A minibinder against an actinomycete STAS domain

The surface covered by the binder, on a STAS domain-containing protein from Actinomycetes, comprised two helical segments and neighbouring loops, with a largely nonpolar centre and charged edges. The binder was a helical protein of 71 residues. All structures were predicted, and every binding outcome was computed from them rather than measured.

Target sequence: MSEPFPPPQAELCSVRRERQAVRLRGDIDLVNAAEIADRLVAEVEAGAWHLDLSEVDYCGVAGLRALLAACDALRARGGTLRLTCSPSVLRALEICELNRAGLELVAADPAGGEEAGW

Starting binder sequence: NEFLFSKEELKSLVEEFAKKRGLKDYSYEDVFEELVEYVFRWVTKIEDIDEAKRIFKNNLKMIRQIIKENQ

Structure prediction before any mutation:
């Protein structure tokens, strides 16, 4: 039968700090979400205020929790984290009803698409 | 259709996940997380967003109930 976890090493997500932003590329799921959460919190504590998720192809529930941990870390410092979201990330947020959680969401596409404010 | 998985299917998955983790001495929180991720990956494939939300919520409620009944 199906495995209860994704296969090991099936999905990778690169994380790169670029000035005030952190760019993520790939998939965020239960396998890597804890490590990503730790990295994002550390980058926010080091001055990042923007997550570029425009190349994130999949974000599971654990991935959303990692994003929220980073949001909480910046909120604790008096800021608001900006998330530039792929359609997949926006959809994940909407399914979990987190797209109204006081986040600053920016759609990756031009203004005709995935704008927060639903 | 209110559910992606039947109650019987979810119960079987809970038992399978719990067995693999040896949860006799541990909480079912890890089983919950794994099953939620499993269901979510399928729910993201549902094109209608309102249906996806409803099905996700319904499956989550069932998973919580099954786990509570097994504690």
């Amino acid at each position: 039968m199906s495995e209860p976890f994704p296969p090991p090493q099936a999905e990778l997500c690169s994380v790169r700090r670029e000035r005030q932003a952190v760019r993520l590329r790939g998939d965020i799921d239960l396998v890597n979400a804890a490590e990503i959460a730790d990295r994002l919190v550390a980058e926010v504590e080091a001055g990042a205020w923007h997550l570029d998720l425009s190349e994130v192809d999949y974000c599971g529930v654990a991935g959303l929790r990692a994003l929220l941990a980073a949001c909480d870390a910046l909120r604790a410092r008096g800021g608001t984290l900006r998330l530039t979201c792929s359609p997949s990330v926006l959809r994940a947020l909407e399914i979990c009803e987190l797209n109204r959680a006081g986040l600053e969401l920016v759609a990756a596409d031009p203004a005709g698409g995935e704008e927060a404010g639903w | 259709n209110e559910f992606l998985f039947s109650k019987e299917e979810l119960k079987s998955l809970v038992e399978e996940f719990a067995k693999k983790r040896g949860l006799k001495d541990y909480s079912y929180e890890d089983v919950f997380e794994e099953l939620v991720e499993y269901v979510f990956r399928w729910v993201t494939k549902i094109e209608d967003i309102d249906e996806a939300k409803r099905i996700f919520k319904n499956n989550l409620k069932m998973i919580r109930q099954i786990i509570k009944e097994n504690q």

On the binder's second helix, Glu37 lay against target Leu30 and Val61 and hydrogen-bonded to the backbone of Val61 and Ala62, while Phe40 nestled among target Gly60, Val61, Ala92, Ile95 and Cys96. The third helix met target Glu94, Ile95 and Glu97. Each candidate carried binder mutations and was compared with the parent sequence, the best design up to that point.

Carrying E33G/E37V/F56I, the binder was greatly impaired in predicted binding. No reliable complex emerged. Valine could not reproduce the hydrogen bonds from binder Glu37 to the target backbone, isoleucine replaced the ring resting on target Ile95, and glycine probably destabilized the second helix. Any of these could have contributed.

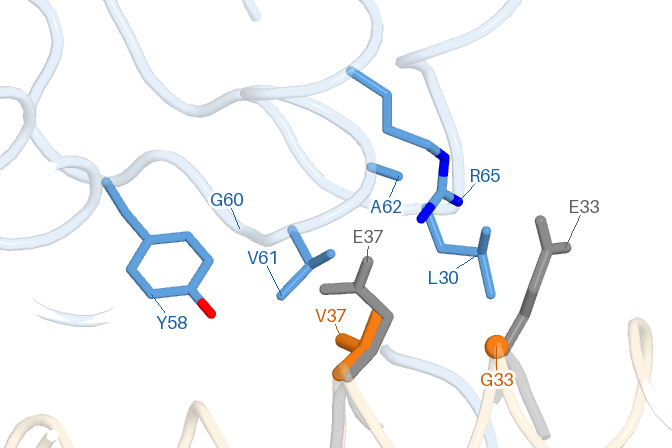
E37V and E33G, overlaid on the parent's pose near target Leu30, Val61, Ala62 and Arg65, with old side chains gray, new ones orange and target residues blue. Here and below, any dashes link polar atoms that lie close in one sampled model; some don't hold up in repeat predictions, and the text doesn't count them.

K20Q/E37Y/A52I left the modelled hold on the target far looser, with no credible placement. Binder Lys20 had made no lasting contact. Tyrosine put a bulky ring in place of the Glu37 carboxylate, and isoleucine may have crowded target Ile95, which the small Ala52 had touched.

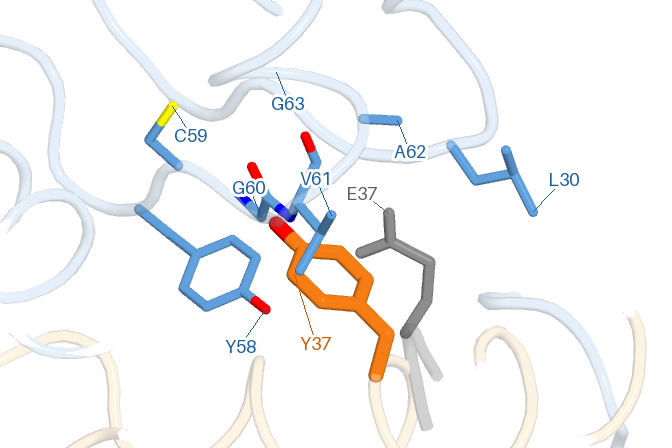
E37Y, overlaid on the parent's pose near target Leu30, Val61 and Ala62.

Predicted binding after I46V/K53E/F56T was much weaker, and the binder's position was uncertain. Binder residue 46 had bonded to target Arg91 through its backbone, which valine could also supply. Likelier causes were a new negative charge where Lys53 had touched target Glu94, and the loss of Phe56's cover over target Ile95.

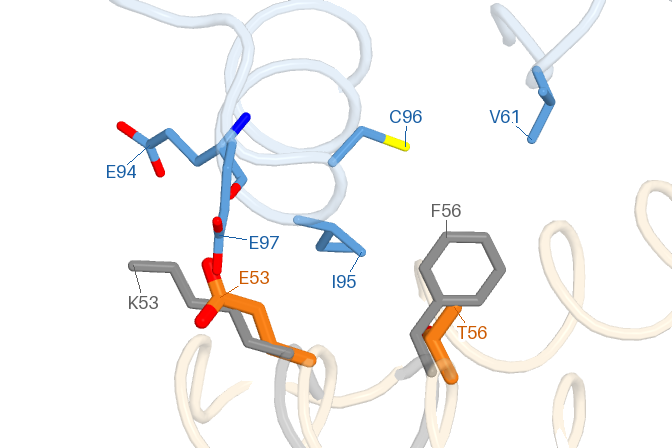
K53E and F56T near target Glu94, Ile95 and Glu97.

As a result of E33A/V36F/E37F, expected affinity decreased sharply. No dependable arrangement was found. Binder Val36 and Glu37 had both lain against target Val61, where two aromatic rings may not have fitted, and phenylalanine offered no hydrogen bonds to the target backbone.

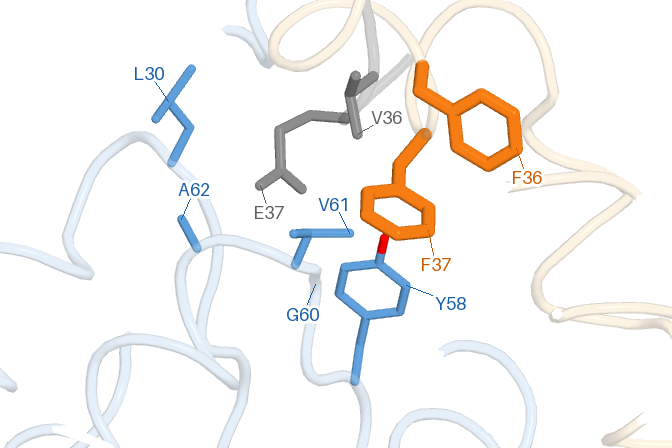
E37F and V36F, overlaid on the parent's pose near target Leu30, Val61 and Ala62.

F40Q/R41W/T44L greatly weakened predicted binding. Binder Gln40 hydrogen-bonded to the backbone of target Cys59 and Val61 but gave up the ring's contacts with Ala92, Ile95 and Cys96. Trp41 stayed against target Tyr58, while Leu44 turned to Tyr58 and Ala92, losing Ile95 and the backbone bond to Arg91. The new polar bonds apparently could not repay the lost nonpolar burial.

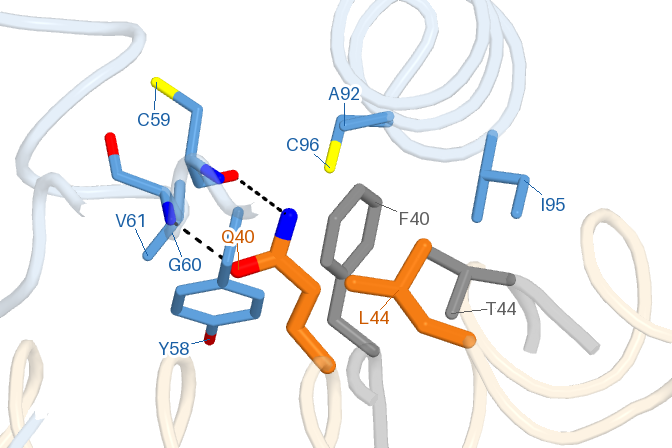
F40Q and T44L near target Tyr58, Cys59, Val61, Ala92 and Ile95.

Carrying E33N/R41H/F56Y, the binder was essentially unchanged in predicted binding. Its Asn33 hydrogen-bonded to target Arg65, which Glu33 had only grazed, while His41 largely withdrew from target Tyr58. Tyr56 kept a ring on target Ile95 and also reached Cys96. These changes may have been minor or may have cancelled, and none was carried forward.

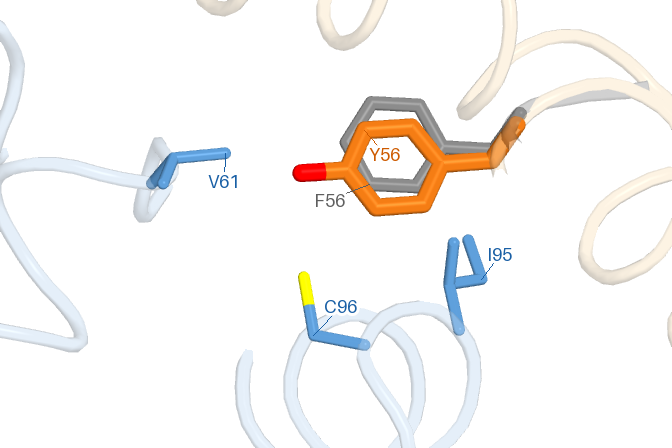
F56Y near target Val61, Ile95 and Cys96.

F3Y/R21L/Y38F left the modelled hold on the target tighter. Binder residues 3 and 21 made no persistent contact before or after. Phe38, unlike the tyrosine it replaced, touched target Met1 and Pro4, and binder Glu33 and Glu34 settled against target Leu30. Either the added contact or an indirect effect on the binder's fold could have helped. This candidate became the parent sequence.

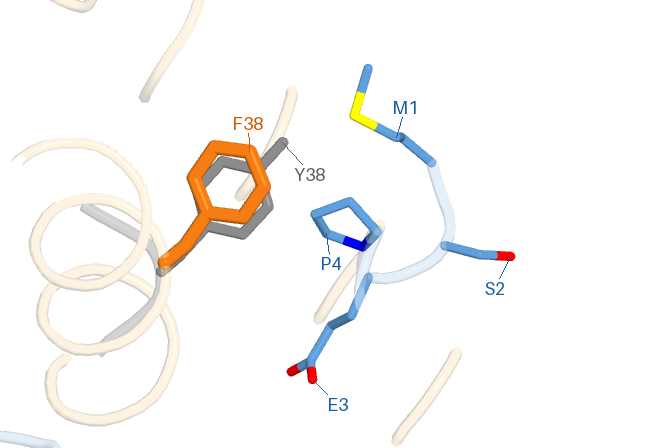
Y38F near target Met1 and Pro4.

Predicted binding after F38Y/R41M/I46L was stronger. Restoring binder Tyr38 removed the contacts with target Met1 and Pro4, suggesting that they were dispensable. Met41 only brushed target Tyr58 and lacked the salt bridge that Arg41 had made with target Asp29 in the parent. Leu46 preserved the backbone bond to target Arg91. The contacts did not explain the gain. This candidate became the parent sequence, retaining F3Y and R21L.

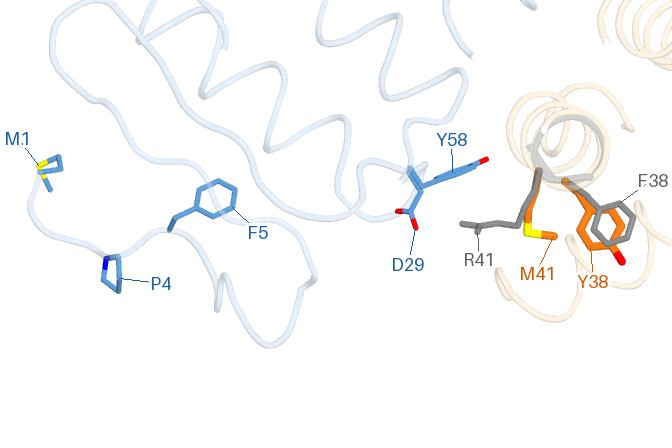
R41M and F38Y near target Met1, Pro4, Asp29 and Tyr58.

As a result of S6P/Y28L/E33D, expected affinity fell steeply. The shorter binder Asp33 still touched target Leu30 but lost the salt bridge that Glu33 had by then formed with target Arg65. The starting design had also lacked that bridge, so changes to the fold from Pro6 or Leu28, both without steady target contact, may have mattered too.

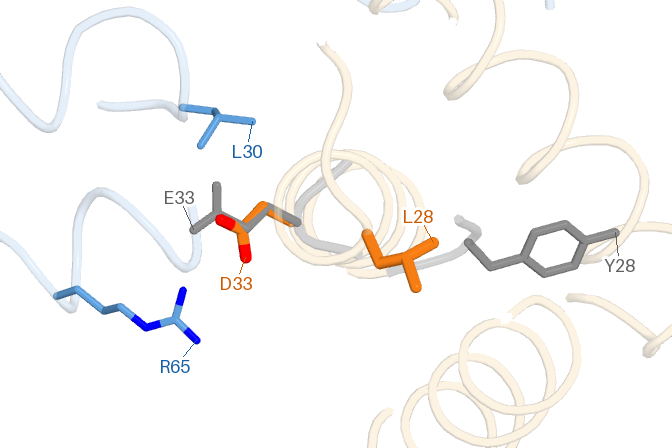
E33D and Y28L with target Leu30 and Arg65, the parent overlaid on the new pose.

V36I/F40V/T44Q severely weakened predicted binding, leaving no trustworthy complex. Valine was probably too small to span the target surface from Val61 to Ile95 as binder Phe40 had done. Larger side chains also replaced binder Val36 beside target Val61 and Thr44 beside target Ile95, so the causes could not be separated.

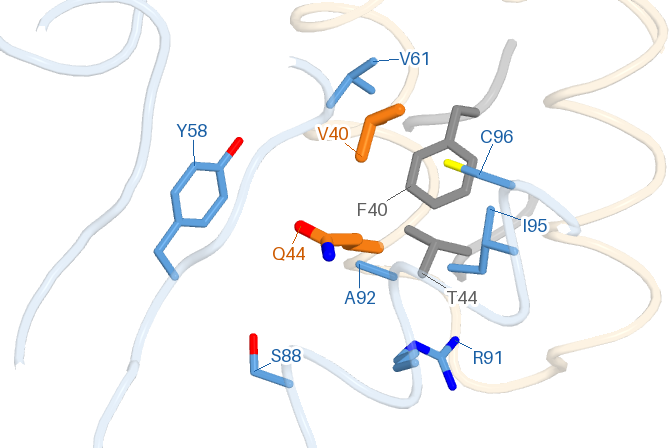
F40V and T44Q near target Val61, Arg91, Ala92 and Ile95.

Carrying E34S/V43H/E47D, the binder was greatly impaired in predicted binding. Its Val43 had fitted against target Ile95, whereas the larger, more polar His43 only skimmed Ile95 and Arg91. Ser34 kept little of the contact with target Leu30, and residue 47 stayed marginal to target Arg91. Poorer packing on both nonpolar target residues was a plausible cause.

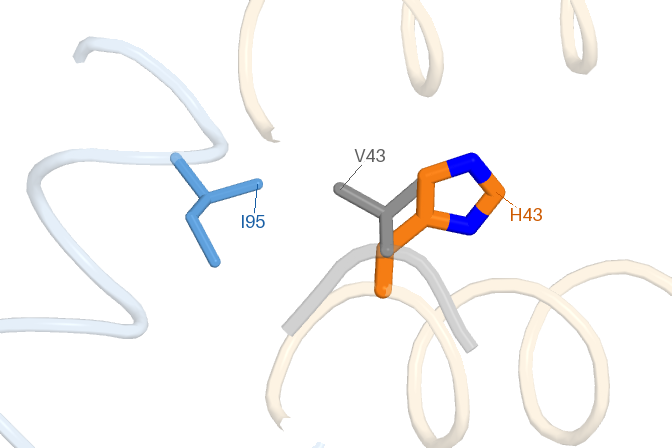
V43H beside target Ile95.

V36T/E37P/E47R left the modelled hold far looser, without a convincing binding position. Proline removed the hydrogen-bonding side chain of binder Glu37 and probably distorted its helix. Threonine brought a hydroxyl toward nonpolar target Val61, and Arg47 placed a positive charge near target Arg91.

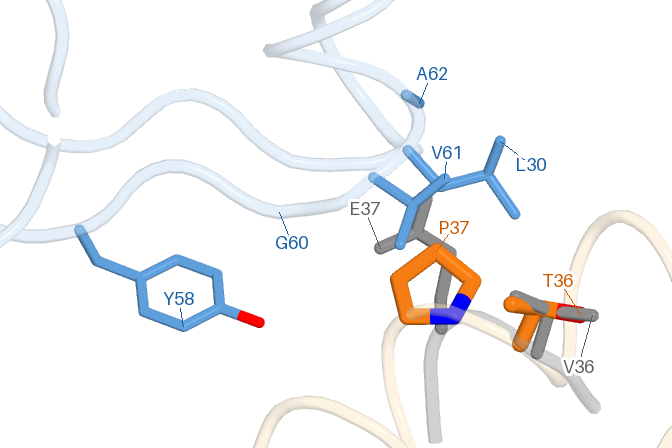
E37P and V36T, overlaid on the parent's pose near target Leu30, Val61 and Ala62.

Predicted binding after V31I/E34M/M41R was weaker. Binder residue 31 stayed clear of the target, and Met34 had less contact with target Leu30 than Glu34 had. The restored Arg41 lay against target Pro6 and Tyr58, yet this brought no net benefit. The result was consistent with a preference for methionine at 41, without isolating it.

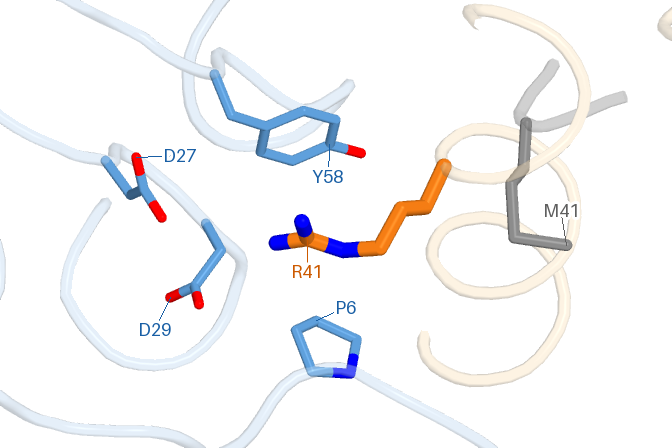
M41R near target Pro6, Asp29 and Tyr58.

As a result of F32M/T44D/I49E, expected affinity decreased greatly. Binder Asp44 gained a salt bridge to target Arg91, and Lys53 gained one to target Glu94, but binder residues 43, 44 and 49 all lost contact with target Ile95. Glu49 also sat close to the like charge of target Glu94, while Met32 made no steady contact. Ion pairs seemed a poor exchange for the nonpolar enclosure of Ile95.

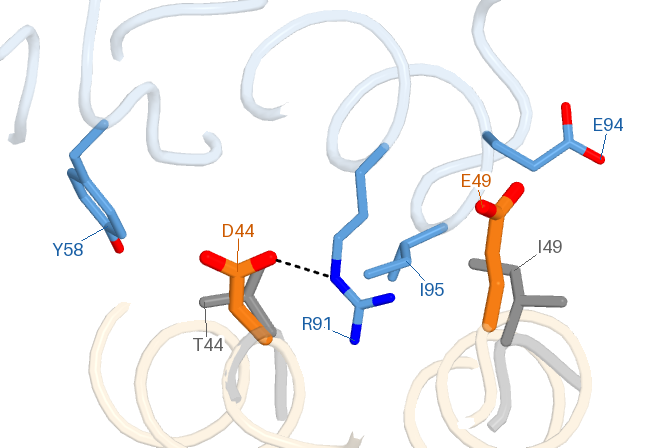
I49E and T44D near target Arg91, Glu94 and Ile95.

E34P/F40M/F56V greatly weakened predicted binding, and no placement could be trusted. Both binder rings that had touched target Ile95 and Cys96 were gone, one replaced by a flexible chain and the other by a short branch. Pro34 may also have disrupted the helix beside target Leu30.

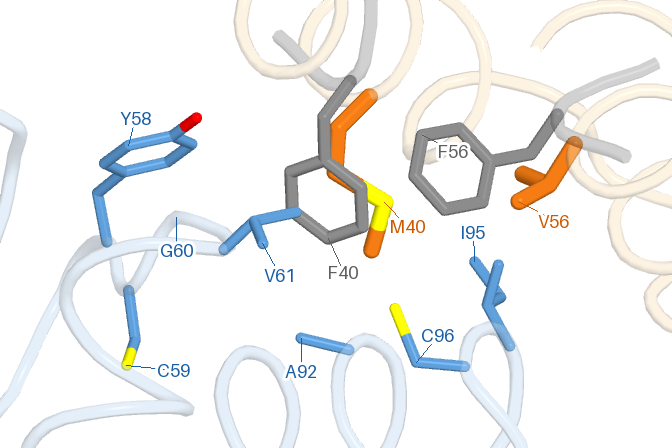
F40M and F56V near target Val61, Ala92, Ile95 and Cys96.

Carrying E34D/E37D/T44Q, the binder was impaired in predicted binding. Its Asp37 kept the bond to the backbone of target Val61 but lost the one to Ala62, along with the packing against Leu30 and Val61, suggesting that the charge was suitable but the reach too short. Asp34 still touched target Leu30. Gln44 kept the backbone bond to target Arg91 and traded Ile95 for Tyr58 and a bond to the Cys59 backbone.

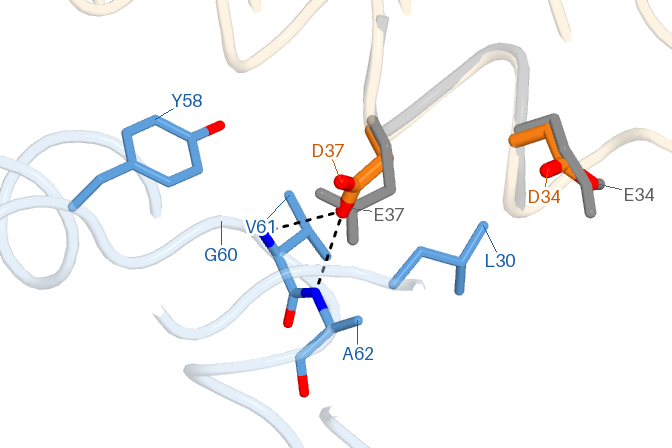
E37D and E34D near target Leu30, Val61 and Ala62.

The best design overall came from the F38Y/R41M/I46L candidate and differed from the start by F3Y/R21L/R41M/I46L. Its interface was confidently modelled, and its predicted binding was stronger than at the start.

Final binder sequence: NEYLFSKEELKSLVEEFAKKLGLKDYSYEDVFEELVEYVFMWVTKLEDIDEAKRIFKNNLKMIRQIIKENQ

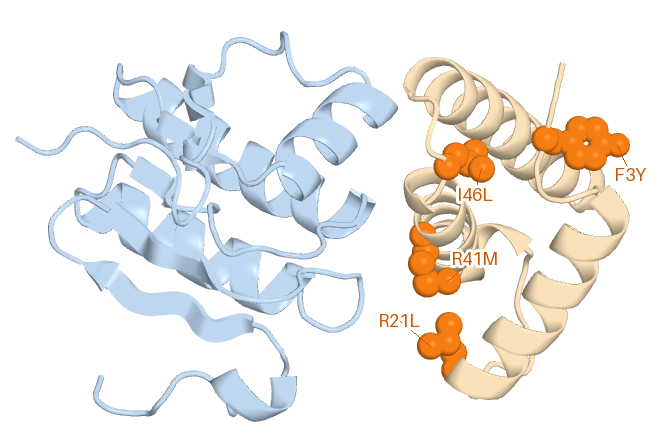
The final complex, with the target pale blue, the binder pale orange and the side chains that differ from the start as orange spheres.

The predictions favored keeping the central contacts, although mutations always came in groups and each preference was therefore an inference. At binder position 37 they favored glutamate, long enough to lie along target Leu30 and Val61 and to bond with the backbone of Val61 and Ala62. At 40 they favored phenylalanine, bridging target Val61 and Ile95, with a compact valine at 36. Target Ile95 appeared to need a nonpolar enclosure from binder Val43, Thr44, Ile49 and Ala52, completed by an aromatic ring at 56, where tyrosine also seemed tolerated.

At the edges, the favored design bonded to target Arg91 through the backbone of binder residues 44 and 46, kept Glu33 and Glu34 by target Leu30 with Glu33 paired to Arg65, and set Lys53 and Lys57 by target Glu97. Tyr3, Leu21, Met41 and Leu46 accompanied the gains for reasons the contacts left open. The predictions disfavored proline in the second helix, replacement of Glu37, loss of the rings at 40 and 56, acidic side chains facing target Glu94, and polar bonds gained at the expense of packing on Ile95.